Mutating an antibody Fv against a peptidoglycan binding-like domain

A tyrosine in a loop stood out at this site, the only aromatic residue on a largely helical surface. The target was a peptidoglycan binding-like domain-containing protein from unclassified Candidatus Omnitrophota, possibly just one domain of it. All structures and binding effects here were predicted by modelling, and none is an experimental result.

Target sequence: MSRIGQEASLDSQIGEVKQRLSVKQIQTALKNAGYFQGEVDGKMGKQTRQAIRDFQKANNLQVDGRVGKNTSKALLAYLENKVK

Starting Fv: VH: EVQLQESGPSLVKPSQTLSLTCSVTGDSVSNLDLSWIRKFPGNKLEYMGYIHFTGSTYYHPSLKSRISITRDTSKNQHYLQLSSVTTEDTATYYCANLSGQYWGEGTLVTVSA VL: DIVLTQSPATLSVTPGDSVSLSCRASQSVLFMLHWYQQKSHESPRLLIKYADILESGIPSRFSGSGSGTDFTLSINSVETEDFGMYFCQQSGNDPRTFGGGTKLEIK

This is the structural model for those sequences.
């Protein structure tokens, strides 16, 4: 089936290719999920890393503060604004 | 290891408030996202709501007018209150963490005159 | 609410058979689909998280696949301890919802 790009192009590729989220995307998803209160500035600072760990614990992921494949799969839902 | 245990009445009369306690060991309630889930006769499961580790709550829209989920960090307990119960609230009630790693044993609550 | 439709409702098998259980969502949940087992008089037990990640401590004969709206739980070589109810659950949209379940029973 063709990829038309009607959903975010990010969504259509997640199942077959490792997803790399930018720091701004990570911060946006964490803010939408309620774990990040800082500015979406694209900087992987202490507040962002702590929000990653809080998100990982709450979502039954390895709590390592790193956004790998499994953490990205969970964060993706919050980039599409499905919650609220 | 985190362990959860429900307690409360097994029989409640219609129009009363159902009050259940979830006792938590192995971690603080302030470090966990904790939820209440119920299983009706016929094996239908319903996610009732949860309290985030920050203290913010989410309630199923159909229950929002009748449900309260709270916690007490000094007792390390998590609570469900469901007001104005009817026989349709008869179910086994579970506390669980939000991601479903840890579940209590469940407690059957019957709503009957 | 996102409706999760599980099929079949009941699956009768002999130990040693391999089986697949279906869960279909009424709209996309991306990868936010989880599988639970529940035996009589027990609490649910998480098997698979985020469509295809095996929960720690779960036997490798369980696996999951799918994304979006169509999901599958596979059990390779069913063992006698595997009989019971299986539920899918989505966390992609609130309210979080469960499927109606599939009963796996001995033939």
């Amino acid at each position: 089936m063709s990829r038309i790009g009607q959903e975010a192009s990010l969504d259509s590729q997640i199942g077959e290719v490792k997803q790399r989220l930018s720091v701004k995307q990570i911060q946006t998803a964490l803010k939408n999920a309620g774990y990040f209160q800082g500015e979406v500035d694209g900087k992987m600072g202490k507040q962002t890393r702590q929000a990653i760990r809080d998100f990982q614990k709450a979502n039954n992921l390895q709590v390592d503060g790193r956004v790998g494949k499994n953490t990205s799969k969970a964060l993706l839902a919050y980039l599409e604004n499905k919650v609220k | 290891e985190v362990q959860l245990q429900e307690s409360g009445p097994s029989l409640v009369k219609p129009s009363q408030t159902l009050s259940l306690t979830c006792s938590v060991t192995g971690d603080s309630v302030s470090n966990l996202d904790l939820s209440w889930i119920r299983k009706f006769p016929g094996n239908k499961l319903e996610y009732m709501g949860y309290i985030h580790f920050t203290g913010s709550t989410y309630y199923h829209p159909s229950l929002k007018s009748r449900i309260s989920i709270t916690r007490d960090t000094s007792k390390n307990q998590h609570y469900l209150q469901l007001s104005s119960v009817t026989t349709e609230d008869t179910a086994t009630y579970y506390c669980a963490n939000l991601s479903g790693q840890y579940w209590g044993e469940g407690t059957l609550v019957t709503v009957s005159a | 609410d996102i409706v999760l439709t599980q099929s079949p409702a009941t699956l009768s098998v002999t130990p040693g058979d391999s089986v697949s259980l279906s869960c279909r969502a009424s709209q996309s949940v991306l990868f936010m689909l989880h599988w639970y087992q529940q035996k009589s008089h027990e609490s649910p037990r998480l098997l698979i998280k985020y469509a295809d990640i095996l929960e720690s401590g779960i036997p490798s004969r369980f696996s999951g696949s799918g994304s979006g709206t169509d999901f599958t739980l596979s059990i390779n070589s069913v063992e006698t301890e595997d009989f019971g109810m299986y539920f899918c659950q989505q966390s992609g949209n609130d309210p979080r919802t469960f499927g109606g379940g599939t009963k796996l029973e001995i033939k």

Numbering is sequential along each chain, with no antibody scheme applied. In the starting model, heavy-chain D33, H52 and F53 gathered around that tyrosine, target Y35. Both chains met target N59 and N60, while light-chain CDR-L1 lay against a helical patch including target I14, L76 and A77. Each round was compared with the parent sequence, meaning the best design up to that point.

Round 1. As far as predicted binding went, light-chain S28D/G92Y was strongly detrimental. The original residues, in CDR-L1 and CDR-L3, only grazed target K82, and the variant could not be placed reliably on the target. Losing such faint contacts hardly explains that. The new charge or the bulk replacing a flexible glycine may have disturbed the loops.

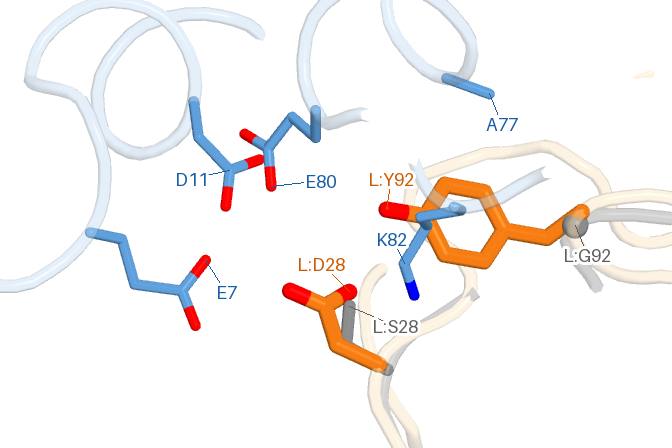
Light-chain S28D/G92Y laid onto the parent pose near target E80 and K82, with old side chains gray, new ones orange and target residues blue. These views use one predicted model apiece and draw its polar contacts as dashes; the description keeps to bonds found in a majority of the models.

Round 2. With light-chain S28E/L30H/D94Y, the modelled hold on the target loosened sharply, leaving no dependable pose. L30 had rested against target A77 and E80, whereas S28 and D94 were peripheral. A polar histidine may suit the small, nonpolar alanine less well than leucine does, though it was not tested alone.

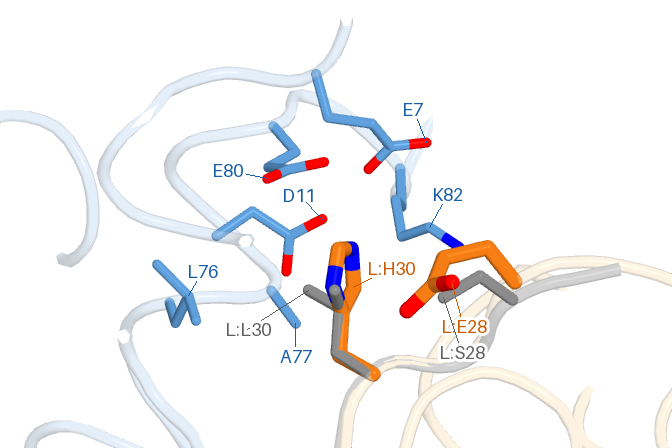
Light-chain S28E/L30H overlaid on the parent pose near target L76, A77 and E80.

Round 3. In the variant with heavy-chain Q101H and light-chain L30V/N93Q, predicted recognition was far poorer. Heavy-chain Q101 in CDR-H3 had hydrogen-bonded to target N60, and light-chain N93 had just brushed target K82. No convincing complex emerged. Histidine might not reproduce the amide's bond, and valine might fall short of target A77, where leucine had reached.

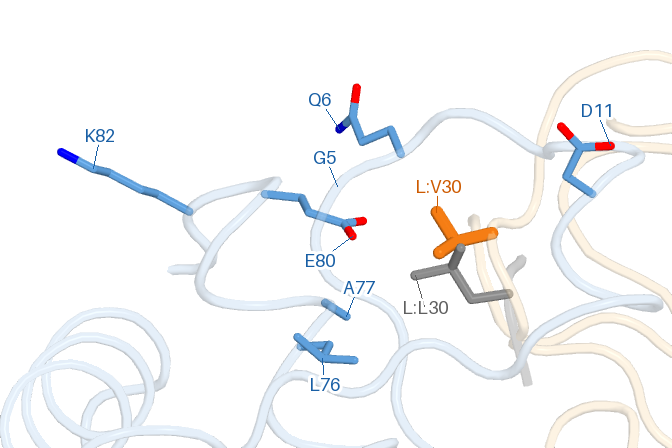
Light-chain L30V with target L76, A77 and E80.

Round 4. Our calculations indicated that light-chain M32K/N93S strongly disfavored complex formation. M32 in CDR-L1 had lain against target A77, while N93 made little contact. The variant's placement was uncertain, but a plausible cause was putting a charge where methionine had covered a nonpolar surface.

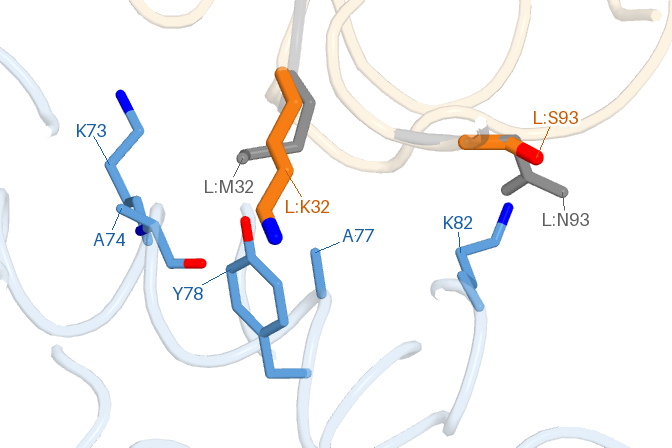
Light-chain M32K/N93S laid onto the parent pose near target A74, A77 and K82.

Round 5. When heavy-chain D27W was applied, contact with the target was expected to weaken greatly. This CDR-H1 aspartate had formed a salt bridge with target K57, and the tryptophan variant had no trustworthy pose. As a lone mutation, it suggested that the position needed its negative charge, could not take a large ring, or both.

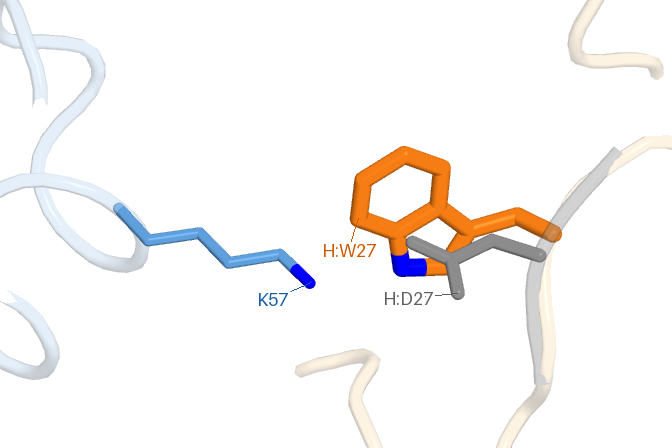
Heavy-chain D27W overlaid on the parent pose beside target K57.

Round 6. For computed binding, heavy-chain G55R was beneficial, and the variant became the parent sequence. Neither glycine nor arginine at this CDR-H2 position touched the target consistently, and elsewhere light-chain L30 lost its contact with target E80. The contacts therefore did not explain the gain, although an effect on loop shape was possible.

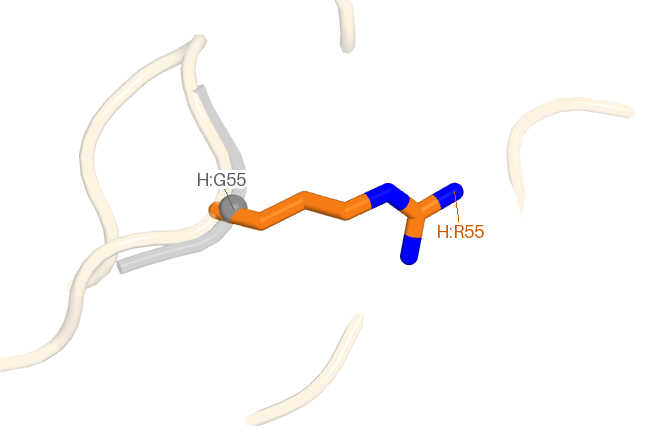
Heavy-chain G55R, with no target residue close enough to be drawn.

Round 7. With heavy-chain S99A and light-chain M32Q/D94P, the predicted grip slackened severely and no reliable pose remained. Heavy-chain S99 in CDR-H3 had sat against target N59. Light-chain M32 had covered target A74 and A77, and D94 had skimmed target K84. Glutamine may have been too polar for the alanines, or proline may have distorted CDR-L3, but the effects could not be separated.

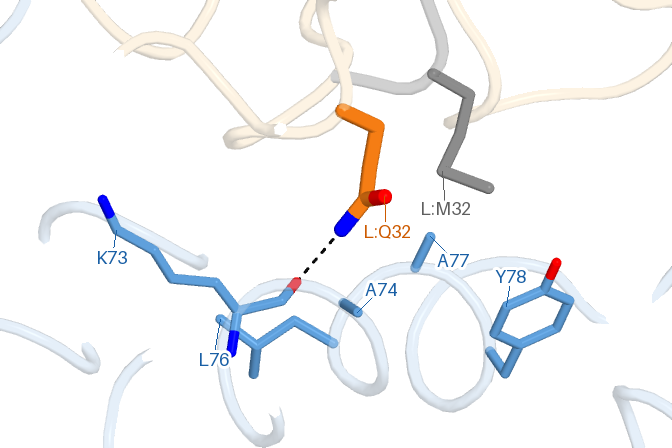
Light-chain M32Q with target A74, L76 and A77.

Round 8. In the light-chain S28H/I53V variant, modelled recognition was much worse, with no clear binding orientation. S28 had no consistent partner in the parent, while I53 in CDR-L2 leaned on target N70. Valine is a carbon shorter and may have covered that asparagine less well, although the histidine could equally have been responsible.

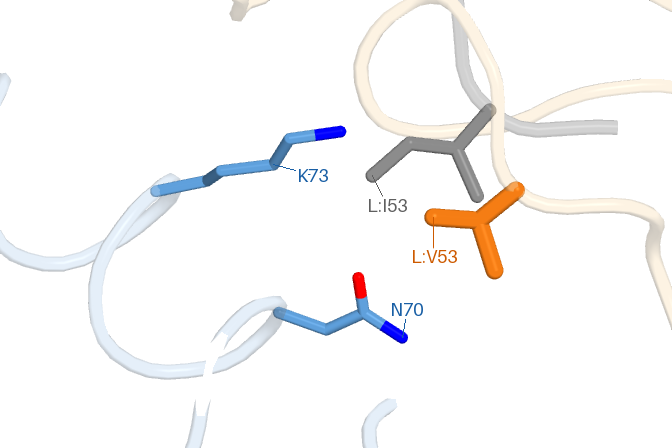
Light-chain I53V with target N70 and K73.

Round 9. The calculations indicated that light-chain I53L disfavored complex formation, so the parent was kept. Leucine still touched target N70, as isoleucine had, so no lost contact accounted for the decline. The two are isomers, which suggested that the shape of the side chain mattered here as well as its hydrophobicity.

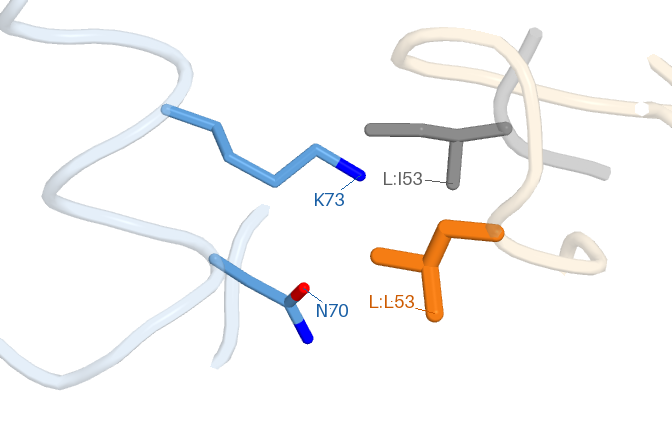
Light-chain I53L beside target N70 and K73.

Round 10. Once heavy-chain D33S/R55G and light-chain N93D were applied, the predicted association weakened drastically, with no credible pose. Heavy-chain D33 in CDR-H1 had hydrogen-bonded to target Y35, and serine is shorter and lacks the carboxylate that pairs well with a tyrosine hydroxyl. However, R55G also undid the round 6 mutation, and light-chain N93D put an acid where asparagine had grazed target V83.

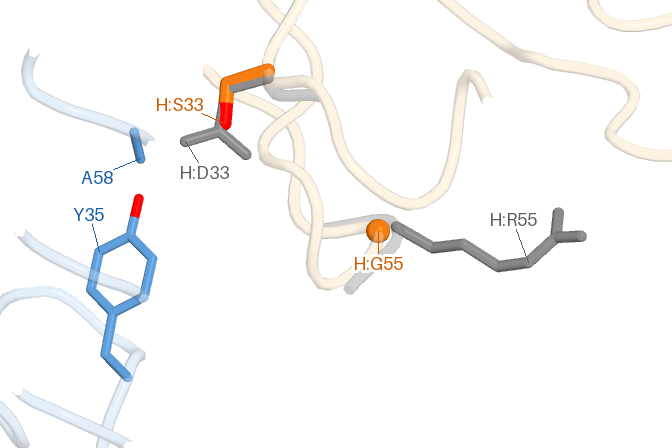
Heavy-chain D33S/R55G laid onto the parent pose near target Y35 and A58.

Round 11. In terms of predicted binding, heavy-chain D33Y with light-chain Y50V was highly detrimental, and the complex could not be modelled with confidence. Light-chain Y50 in CDR-L2 had hydrogen-bonded to the side chain and backbone of target N59 and nestled against target L61 and A74. Its own backbone bonded to target K73. Valine has neither the ring nor the hydroxyl, and the heavy-chain mutation simultaneously removed the acidic partner of target Y35.

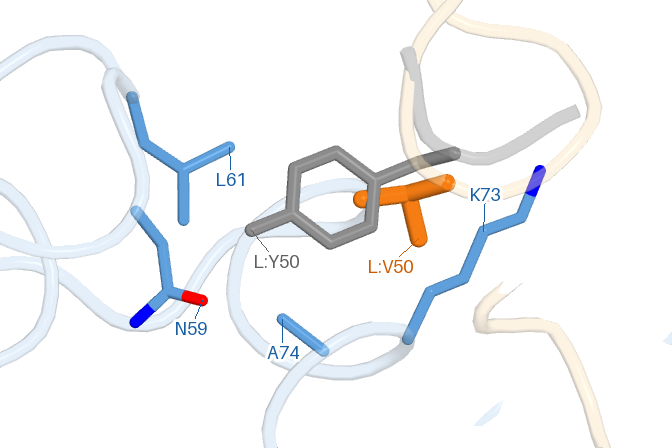
Light-chain Y50V with target N59, L61, K73 and A74.

Round 12. With heavy-chain D33S and light-chain M32Q/I53L, the computed hold loosened greatly, and no pose was dependable. The original residues had met target Y35, the A74 and A77 pair, and N70, respectively. I53L alone had caused a smaller drop, so at least one of the other mutations probably added to it.

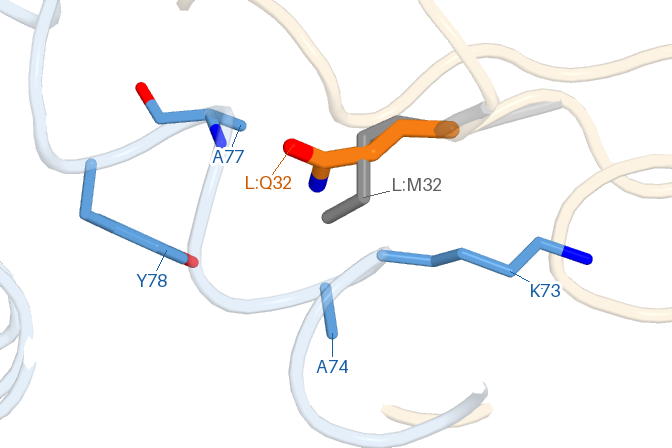
Light-chain M32Q overlaid on the parent pose near target A74 and A77.

Round 13. In the light-chain S28M variant, predicted recognition was far poorer, with no settled placement on the target. The serine had made no regular contact, so the contacts offered no explanation. Aspartate, glutamate and histidine here had also appeared in much worse variants, consistent with a need for a small residue in CDR-L1.

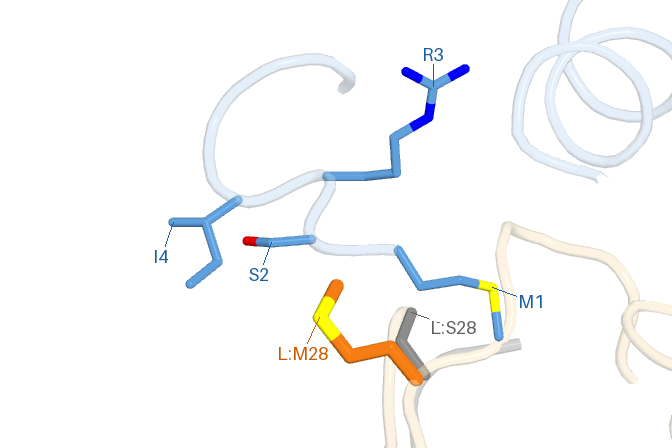
Light-chain S28M laid onto the parent pose near target M1, S2, R3 and I4.

Round 14. Our modelling indicated that light-chain Y50L/I53F/N93S heavily disfavored complex formation, leaving the pose undetermined. Leucine could not supply the side-chain hydrogen bonding of Y50 to target N59, and phenylalanine may have crowded target N70, where isoleucine had fitted. N93 had only brushed target V83. The individual contributions remained unknown.

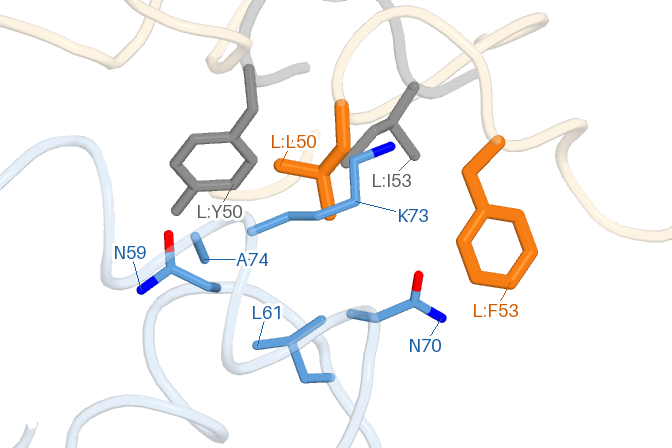
Light-chain Y50L/I53F with target N59, L61, N70 and A74.

Round 15. When heavy-chain D27N/F53Y and light-chain L30N were applied, contact was expected to weaken sharply, and no firm pose was found. Heavy-chain D27N removed the charge paired with target K57, while F53Y added a hydroxyl to the CDR-H2 ring lying against target Y35. Light-chain L30N put an amide where leucine had met target L76 and A77. The lost charge and the lost nonpolar surface were both plausible causes.

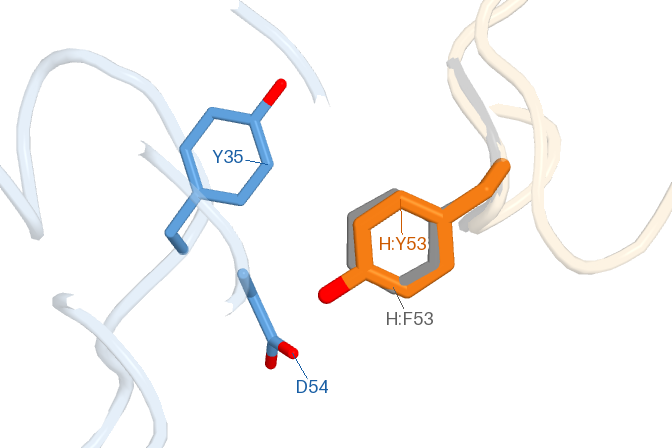
Heavy-chain F53Y overlaid on the parent pose near target Y35 and D54.

Round 16. As far as modelled binding went, heavy-chain F53Y/T54K/L98N was beneficial, and all three mutations were carried forward. Heavy-chain Y53 kept the ring contact with target Y35 and gained a hydrogen bond to target D54. Heavy-chain K54 grazed target G34 and Y35, where threonine had grazed only G34, and position 98 in CDR-H3 had no lasting contact either way. Elsewhere, heavy-chain S99 picked up target N60 and light-chain F31 regained target L76. The new bond may have helped, but no variant isolated it.

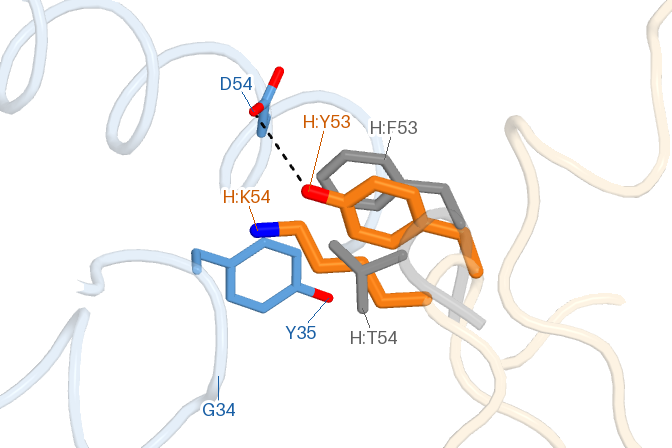
Heavy-chain F53Y/T54K with target G34, Y35 and D54.

Round 17. With heavy-chain S99A and light-chain N93R, the predicted hold tightened, and both were kept. Light-chain R93 formed a salt bridge with target E80, whereas asparagine had only skimmed target K82. Heavy-chain A99 retained the contacts with target N59 and N60, suggesting that the serine hydroxyl was dispensable, and heavy-chain Q101 recovered its hydrogen bond to target N60. Arginine's reach and charge offered the likeliest explanation, though the mutations came together.

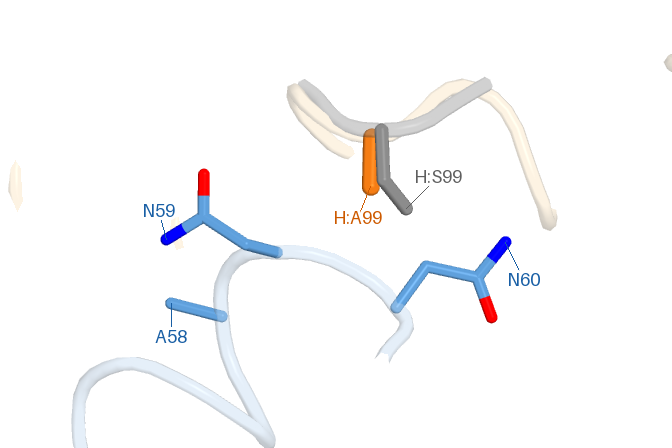
Heavy-chain S99A with target A58, N59 and N60.

The round 17 design was the best overall, carrying heavy-chain F53Y/T54K/G55R/L98N/S99A and light-chain N93R. It was predicted to bind far better than the start, although its interface was modelled with only moderate confidence.

Final Fv: VH: EVQLQESGPSLVKPSQTLSLTCSVTGDSVSNLDLSWIRKFPGNKLEYMGYIHYKRSTYYHPSLKSRISITRDTSKNQHYLQLSSVTTEDTATYYCANNAGQYWGEGTLVTVSA VL: DIVLTQSPATLSVTPGDSVSLSCRASQSVLFMLHWYQQKSHESPRLLIKYADILESGIPSRFSGSGSGTDFTLSINSVETEDFGMYFCQQSGRDPRTFGGGTKLEIK

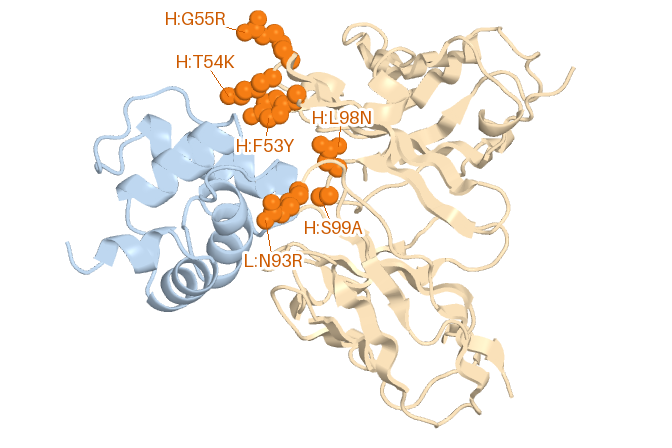
The final complex, with the target pale blue, the binder pale orange and side chains that differ from the start shown as orange spheres.

Around target Y35, the predictions favored hydrogen-bonding partners at heavy-chain D33 and H52 and an aromatic ring at heavy-chain 53. That ring's hydrogen bond to target D54 was absent from the final model, so it remained a tentative feature. Target N59 and N60 were served by the polar groups of light-chain K49, Y50 and E55 and heavy-chain Q101, with a small residue at heavy-chain 99.

On the helices, the favored designs kept nonpolar light-chain L30, F31 and M32 against target I14, A74, L76 and A77, and isoleucine at light-chain 53 against target N70. Complementary charges completed the site: heavy-chain D27 with target K57, light-chain D52 with target K73, and light-chain R93 with target E80. Heavy-chain R55 was favored without any evident contact.

The clearest things to avoid, each predicted to hurt on its own, were tryptophan at heavy-chain 27, leucine at light-chain 53 and methionine in place of light-chain S28, which finally rested against target L10. Polar residues at light-chain 30 or 32 and replacements of light-chain Y50 or heavy-chain D33 also looked unfavorable, but only ever in combination with other mutations.